# Interface edits in a minibinder against a Methylobacterium YHS domain-containing protein

The target is a YHS domain-containing protein from Methylobacterium.

Target sequence: MWLTRRNLLAIAGAALPGAAAGAPGAPGGLALRGFDAVSYFLPYGPQAGSPAHEIAWRGRGWRFASASNRAAFARDPEVYAPRLGGHDPVGVLEGRIVDADPLVFALFEGRLYLFRDSARRDRMIAGLAEEPGLIVRAESLWPKLDRLQDGEPG

Starting binder sequence: MIDPKDIKSEEDVIEFLREAKENMVKPKEIYAAKQAIKEGGDKELLEKFREKVVEIIGSSSNQQ

Modelled complex:
């Protein structure tokens, strides 16, 4: 029987903030300002999550509008979680960490991307028509920016 | 989905892009459509395509 680090954190999570249902005390806070990550992929667009349907993942609390959506996320959180740590891809392409608005989004290649505003989303969309690898480039730049965000030497 | 080589009018562009949005926007397909219109030589349709990409794909509403 194989246990992953993710499974071990969930099992041992009595001391972890996100293991407590209903309130996200996790150091990273509430993902997506409490919007349901799975709901972005469903008709009618993003929906507010409920404290009644919550899971801790990667140090953040994730809320869902239904038990079904929580279960879908728990099965494969990488599929539903916003890419680039939920940061604006235009910022990533410019070497910057730019906070995003959870209501400004697009789905590219079946993955969720968030933007600070509609102008930045429009720029990204226009860019995709000219450079089809633009998203891949943003994804390749993200790991270095992610490490700098942790407050290390850079 | 309309074959990119069959995109000949603004109506075809709109139909293509609405379907592309429903399929969660695949950048390779958007680029292929743009290239096919460009190779067809219709500069006005190409400009309409670029405008409609932003207008249709950039619409924030899934419930409208």
């Amino acid at each position: 029987m194989w246990l992953t680090r993710r499974n071990l954190l969930a099992i041992a999570g009595a001391a972890l903030p996100g293991a407590a249902a209903g309130a996200p005390g996790a150091p990273g806070g509430l993902a997506l300002r409490g919007f349901d990550a799975v709901s972005y992929f469903l008709p009618y667009g993003p929906q507010a999550g409920s404290p009644a349907h919550e899971i801790a993942w990667r140090g953040r609390g994730w809320r869902f509008a239904s038990a079904s959506n929580r279960a879908a996320f728990a099965r494969d959180p990488e599929v539903y979680a916003p890419r680039l740590g939920g940061h604006d891809p235009v910022g990533v392409l410019e070497g910057r960490i730019v906070d995003a608005d959870p209501l400004v989004f697009a789905l590219f290649e079946g993955r969720l991307y968030l933007f600070r505003d509609s102008a930045r989303r429009d720029r990204m969309i226009a860019g995709l028509a000219e450079e089809p690898g633009l998203i891949v480039r943003a994804e390749s730049l993200w790991p270095k920016l992610d490490r700098l965000q942790d407050g290390e030497p850079g | 989905m309309i074959d990119p080589k069959d995109i000949k009018s603004e109506e075809d562009v709109i139909e293509f892009l609405r379907e592309a949005k429903e399929n969660m926007v695949k950048p390779k397909e958007i680029y292929a459509a743009k290239q096919a219109i460009k190779e067809g030589g219709d500069k006005e349709l190409l400009e309409k395509f670029r405008e409609k990409v932003v207008e249709i794909i950039g619409s924030s509403s899934n419930q409208q």

All structures and outcomes here are computed rather than measured, so experiments could show different effects on binding.

## The helices and the start of the C-terminal tail

The first candidate carries K34Q, in the binder's second helix, and ranks far worse than the starting design. K34 forms a salt bridge with target E130, whereas the glutamine variant cannot be placed reliably on the target. Glutamine is long and polar but uncharged, which suggests that the positive charge matters here.

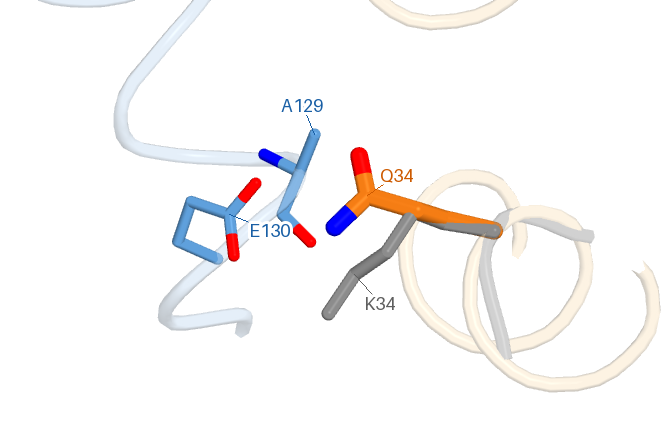
K34Q laid onto the earlier pose near target A129 and E130, with the old side chain gray, the new one orange and target residues blue, as in all close-ups. In every panel, a dashed line is a polar contact in that particular model; the text counts only contacts that most of the models share.

G58P, in the third helix, also ranks far worse than the start. The backbone of binder G58 hydrogen-bonds to target R121, and with proline there is no dependable model of the complex. Proline lacks an amide hydrogen and restricts the backbone, so it probably distorts the helix where it meets the target.

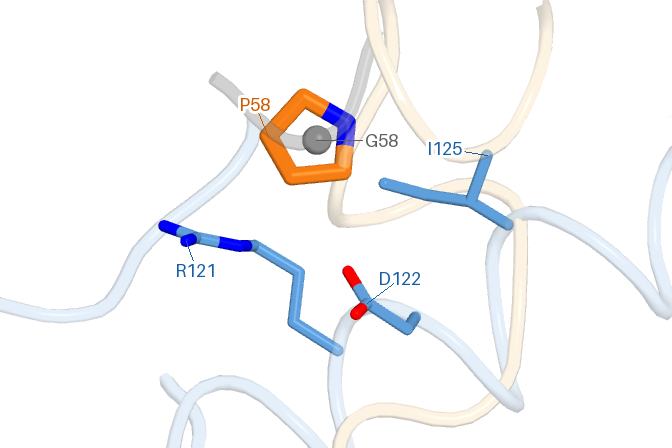
G58P laid onto the earlier pose, with target R121, D122 and I125.

With S60N, in the tail after the third helix, the candidate ranks better and becomes the best design so far. Serine only grazes target F105 and R121, and asparagine lies just as lightly against target L103 and F105. The amide offers more reach and more ways to hydrogen-bond, but these faint contacts do not explain the gain.

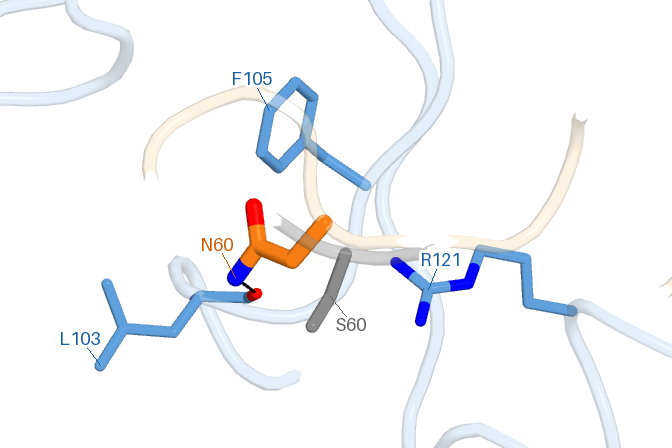
S60N beside target L103, F105 and R121.

## The second helix and the loop before it

Adding K28M, in the second helix, gives a candidate that ranks far worse than S60N alone. Binder K28 has only marginal contact with target P132, yet the methionine variant has no convincing predicted placement. So small a contact does not account for the drop, and lysine stays for the next candidate.

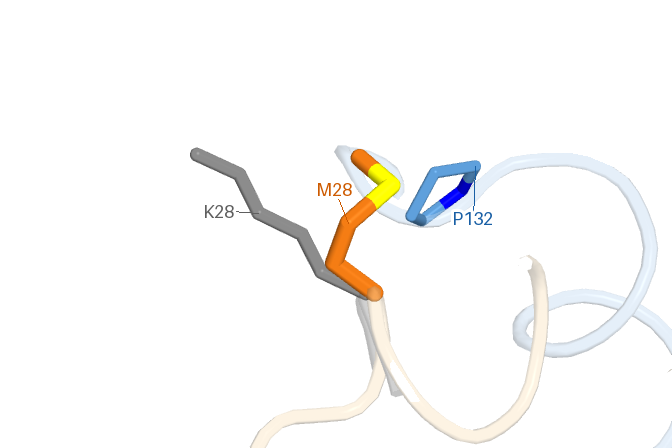
K28M laid onto the earlier pose, next to target P132.

K26E, in the loop leading into that helix, ranks far worse as well. Binder K26 rests against target E109, and after the edit the binder's position becomes uncertain. Repulsion between the two glutamates may contribute, as may the loss of a lysine suited to an acidic neighbor.

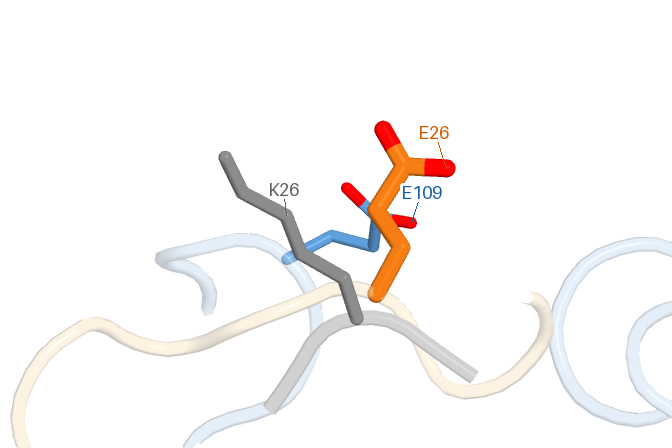
K26E laid onto the earlier pose, next to target E109.

The second-helix edit I30L ranks far better and joins S60N in the best design so far. Both isoleucine and leucine sit against target A129, so no new partner explains the result. Leucine branches farther from the backbone and generally favors helices more than isoleucine does. It may therefore steady this helix or fit more closely over the small alanine.

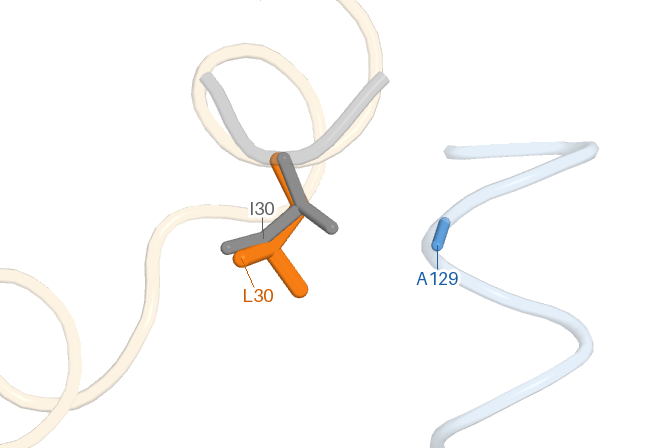
I30L against target A129.

## The loops near target F105 and F108

S61F, in the tail, ranks worse and is not kept. In the best design so far, binder S61 lies against target F105, while the phenylalanine that replaces it finds no lasting contact with the target. Aromatic rings can pair favorably, but this one may be too bulky for the place that serine occupies.

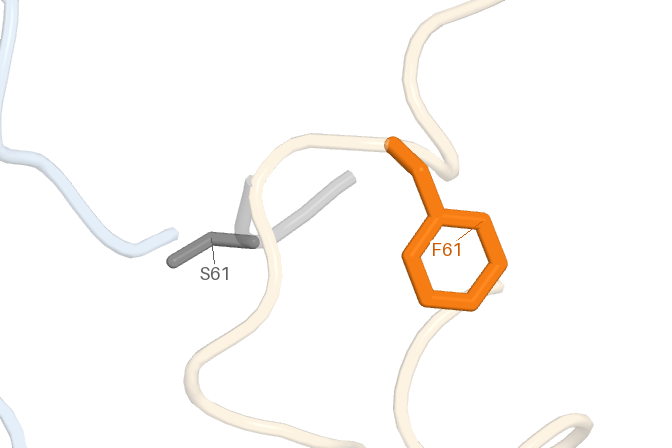
S61F with the old binder laid onto the new pose and no target residue close enough to be drawn.

The candidate with V25L, in the loop before the second helix, ranks far worse. Leucine retains both valine's contact with target F108 and its backbone hydrogen bond to the backbone of target E109, and binder L30 also gains contact with target L128. The contacts thus leave the drop unexplained. One possibility is that beta-branched valine better supports an extended backbone beside the target's strand.

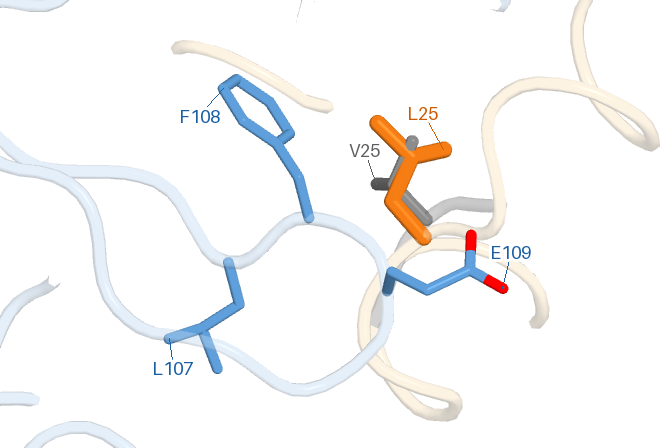
V25L with target L107, F108 and E109.

## The second helix facing target A129 and P132

K28M, now made on the design carrying S60N and I30L, ranks better and is carried forward. Where lysine only brushes target P132, methionine settles against it, a plausible pairing of a flexible nonpolar chain with the proline ring. This candidate differs from the earlier K28M candidate only by I30L, so the edit's effect depends on binder position 30. Leucine there may seat the helix in a way that lets methionine contribute.

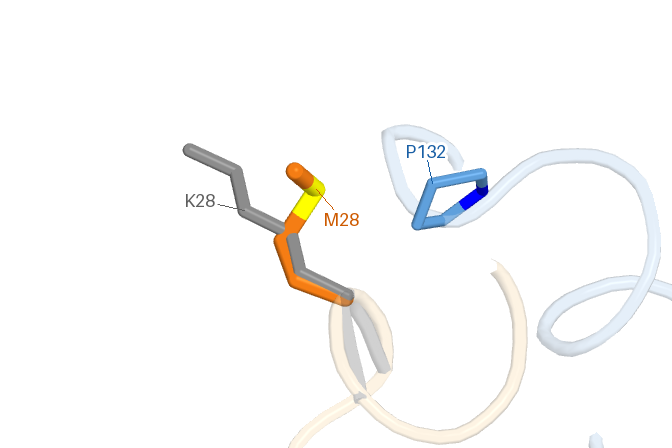
K28M beside target P132.

Changing the second helix by L30M makes the design rank worse, so leucine remains. Methionine keeps the contact with target A129 and extends to target L128. Elsewhere, binder V53 gains contact with target A129, and binder N62 with target F105. Since isoleucine, leucine and methionine all reach A129, the preference for leucine probably reflects its shape more than the extent of contact.

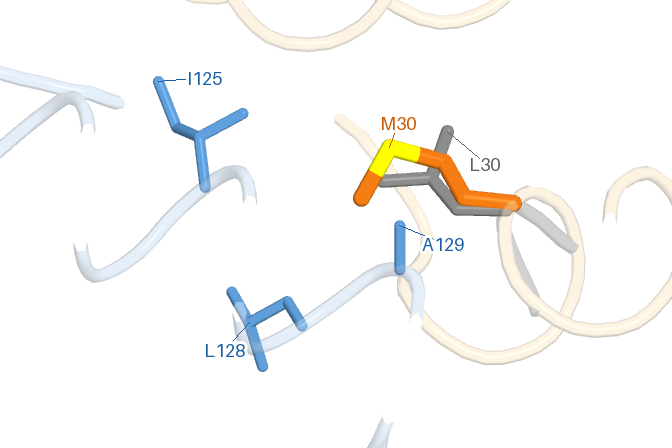
L30M with target I125, L128 and A129.

## The loops near target Y44 and E109

N62D, in the tail, ranks about the same as the best design so far and is not adopted. Binder N62 leans on target Y44, whereas aspartate has no persistent partner. Losing this contact and adding a negative charge have little net effect, which suggests that the asparagine contributes little.

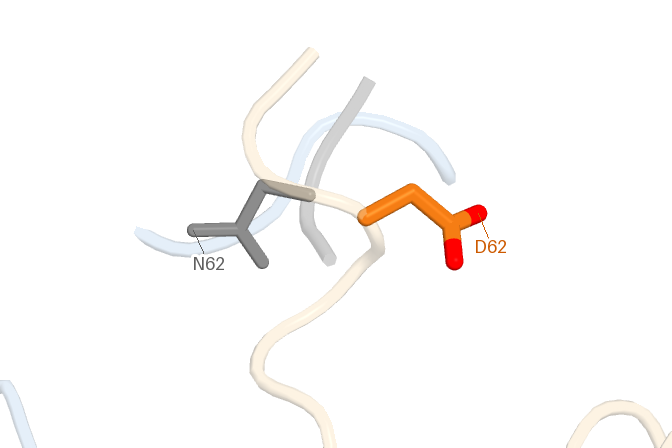
N62D with the old binder laid onto the new pose and no target residue near enough to be shown.

The loop edit K26L ranks far worse. Leucine still lies against target E109, as lysine does, but it offers no positive charge to the acidic side chain. Together with K26E, this suggests that position 26 benefits from lysine's charge, although the modelled contact is not a salt bridge.

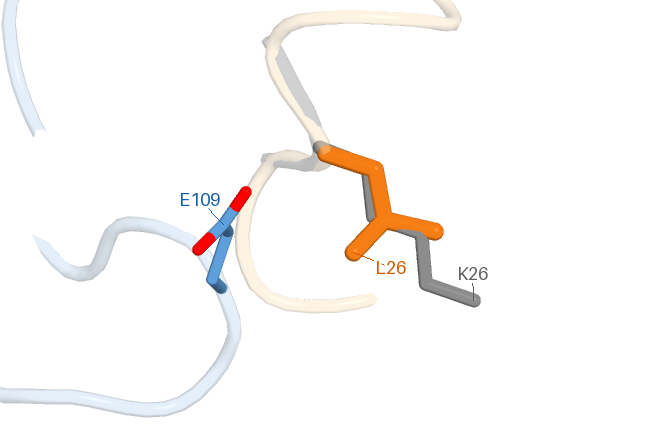
K26L against target E109.

## Around target E130

With R50M, in the third helix, the candidate ranks far worse. Binder R50 forms a salt bridge with target E130, which methionine trades for nonpolar contact with target A126 and A129. Binder K34 gains contact with target A129, and binder N60 with target F105, while binder K26 loses target E109 and binder V54 loses target A126. The new packing apparently cannot make up for the missing charge pair and the other lost contacts.

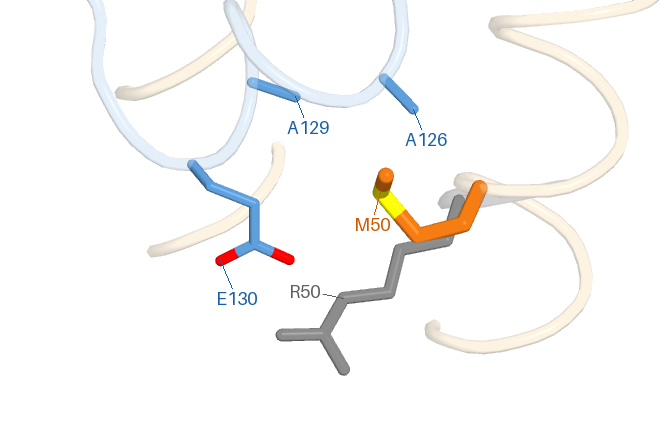
R50M with target A126, A129 and E130.

K34Y, in the second helix, likewise ranks far worse. In the best design so far, K34 both lies along target E130 and forms a salt bridge with it, but the tyrosine variant yields no trustworthy bound arrangement. Neither glutamine nor a large aromatic residue substitutes for lysine, which supports the inference that this position needs a positive charge.

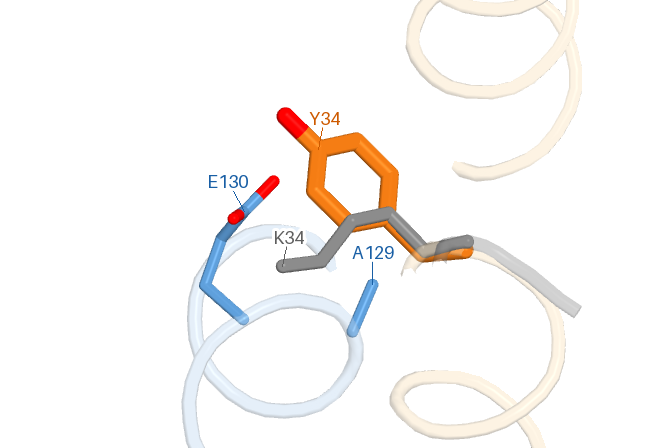
K34Y laid onto the earlier pose, with target A129 and E130.

## The tail and the end of the third helix

Q63F, near the binder's C-terminus, leaves the ranking essentially unchanged, and glutamine is retained. Binder Q63 rests on target P43, while phenylalanine only skims target P43 and Y44. The ring seems to find no snug site, perhaps because the end of the chain is mobile.

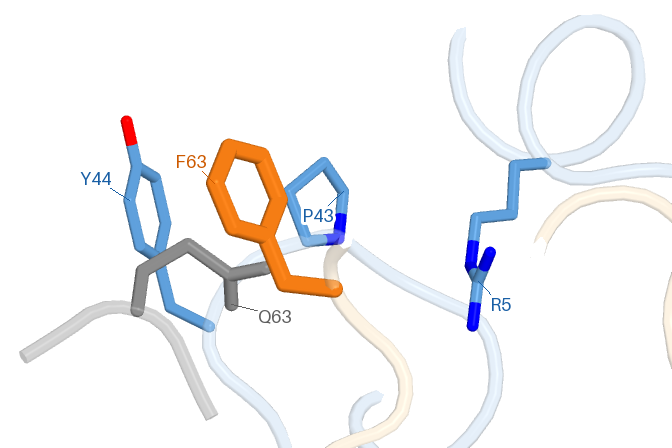
Q63F with the old binder laid onto the new pose, near target R5, P43 and Y44.

The candidate carrying I57Q, in the third helix, ranks far worse. Binder I57 makes a hydrophobic contact with target I125, and with glutamine the prediction no longer settles on a reliable complex. A polar amide is costly to bury without hydrogen-bond partners, so it probably suits this nonpolar spot poorly.

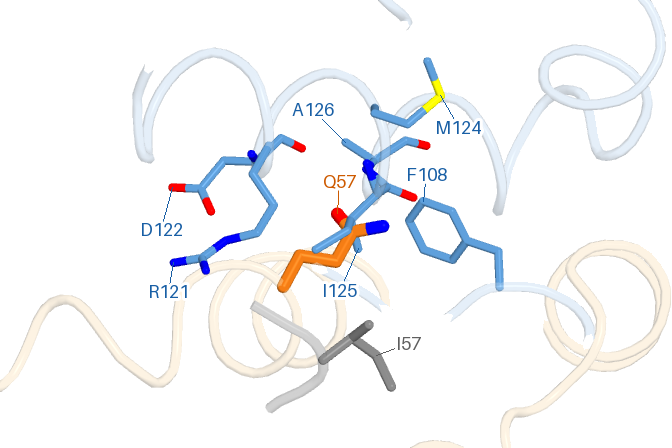
I57Q laid onto the earlier pose, with target F108, R121, D122, M124, I125 and A126.

N62G, in the tail, ranks about level with the best design so far and is not kept. The asparagine's contact with target Y44 gives way to glancing contact between glycine and target G45 and P46. As with N62D, the result suggests that little depends on this side chain.

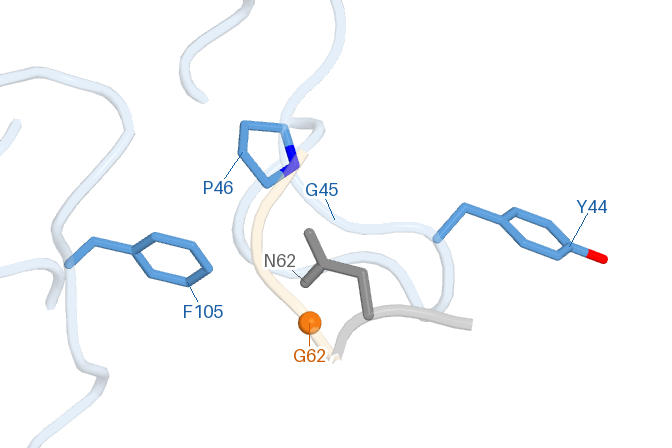
N62G with target Y44, G45, P46 and F105.

## The interface as a whole

The best design overall carries K28M, I30L and S60N. It ranks far better than the start, and its interface is predicted with confidence.

Final binder sequence: MIDPKDIKSEEDVIEFLREAKENMVKPMELYAAKQAIKEGGDKELLEKFREKVVEIIGSNSNQQ

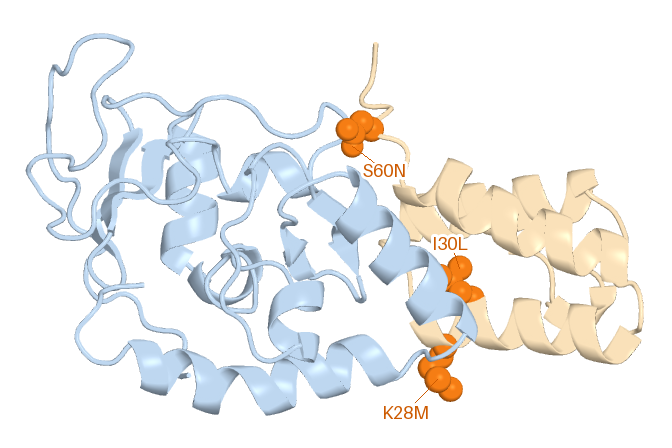
The whole final complex, with the target pale blue, the binder pale orange and the side chains changed by K28M, I30L and S60N as orange spheres.

The predictions favor a binder that meets the target's glutamates with positive side chains: K34 and R50 in salt bridges with target E130, and K26 beside target E109. Every replacement tried at these positions ranks far worse.

They also favor nonpolar side chains of a particular shape. Binder I57 covers target I125, leucine at position 30 outranks isoleucine and methionine against target A129, and valine at position 25 outranks leucine against target F108. Methionine at position 28, against target P132, helps with L30 present but is strongly disfavored with I30.

Backbone hydrogen bonds join binder M24 and V25 to the target loop at E109, and binder G58 to target R121. Binder M24, P27, Y31, V53 and V54 also contact the target through packing, though no candidate tests them. In the tail, asparagine is preferred to serine at position 60, where it hydrogen-bonds to target R121 in the final model, while positions 62 and 63 tolerate the edits tried without benefit.

The predictions argue against removing or reversing the positive charges at binder positions 26, 34 and 50, and against a polar residue at 57, proline at 58 or a bulky ring at 61. They favor matching charge and shape over simply adding nonpolar contact.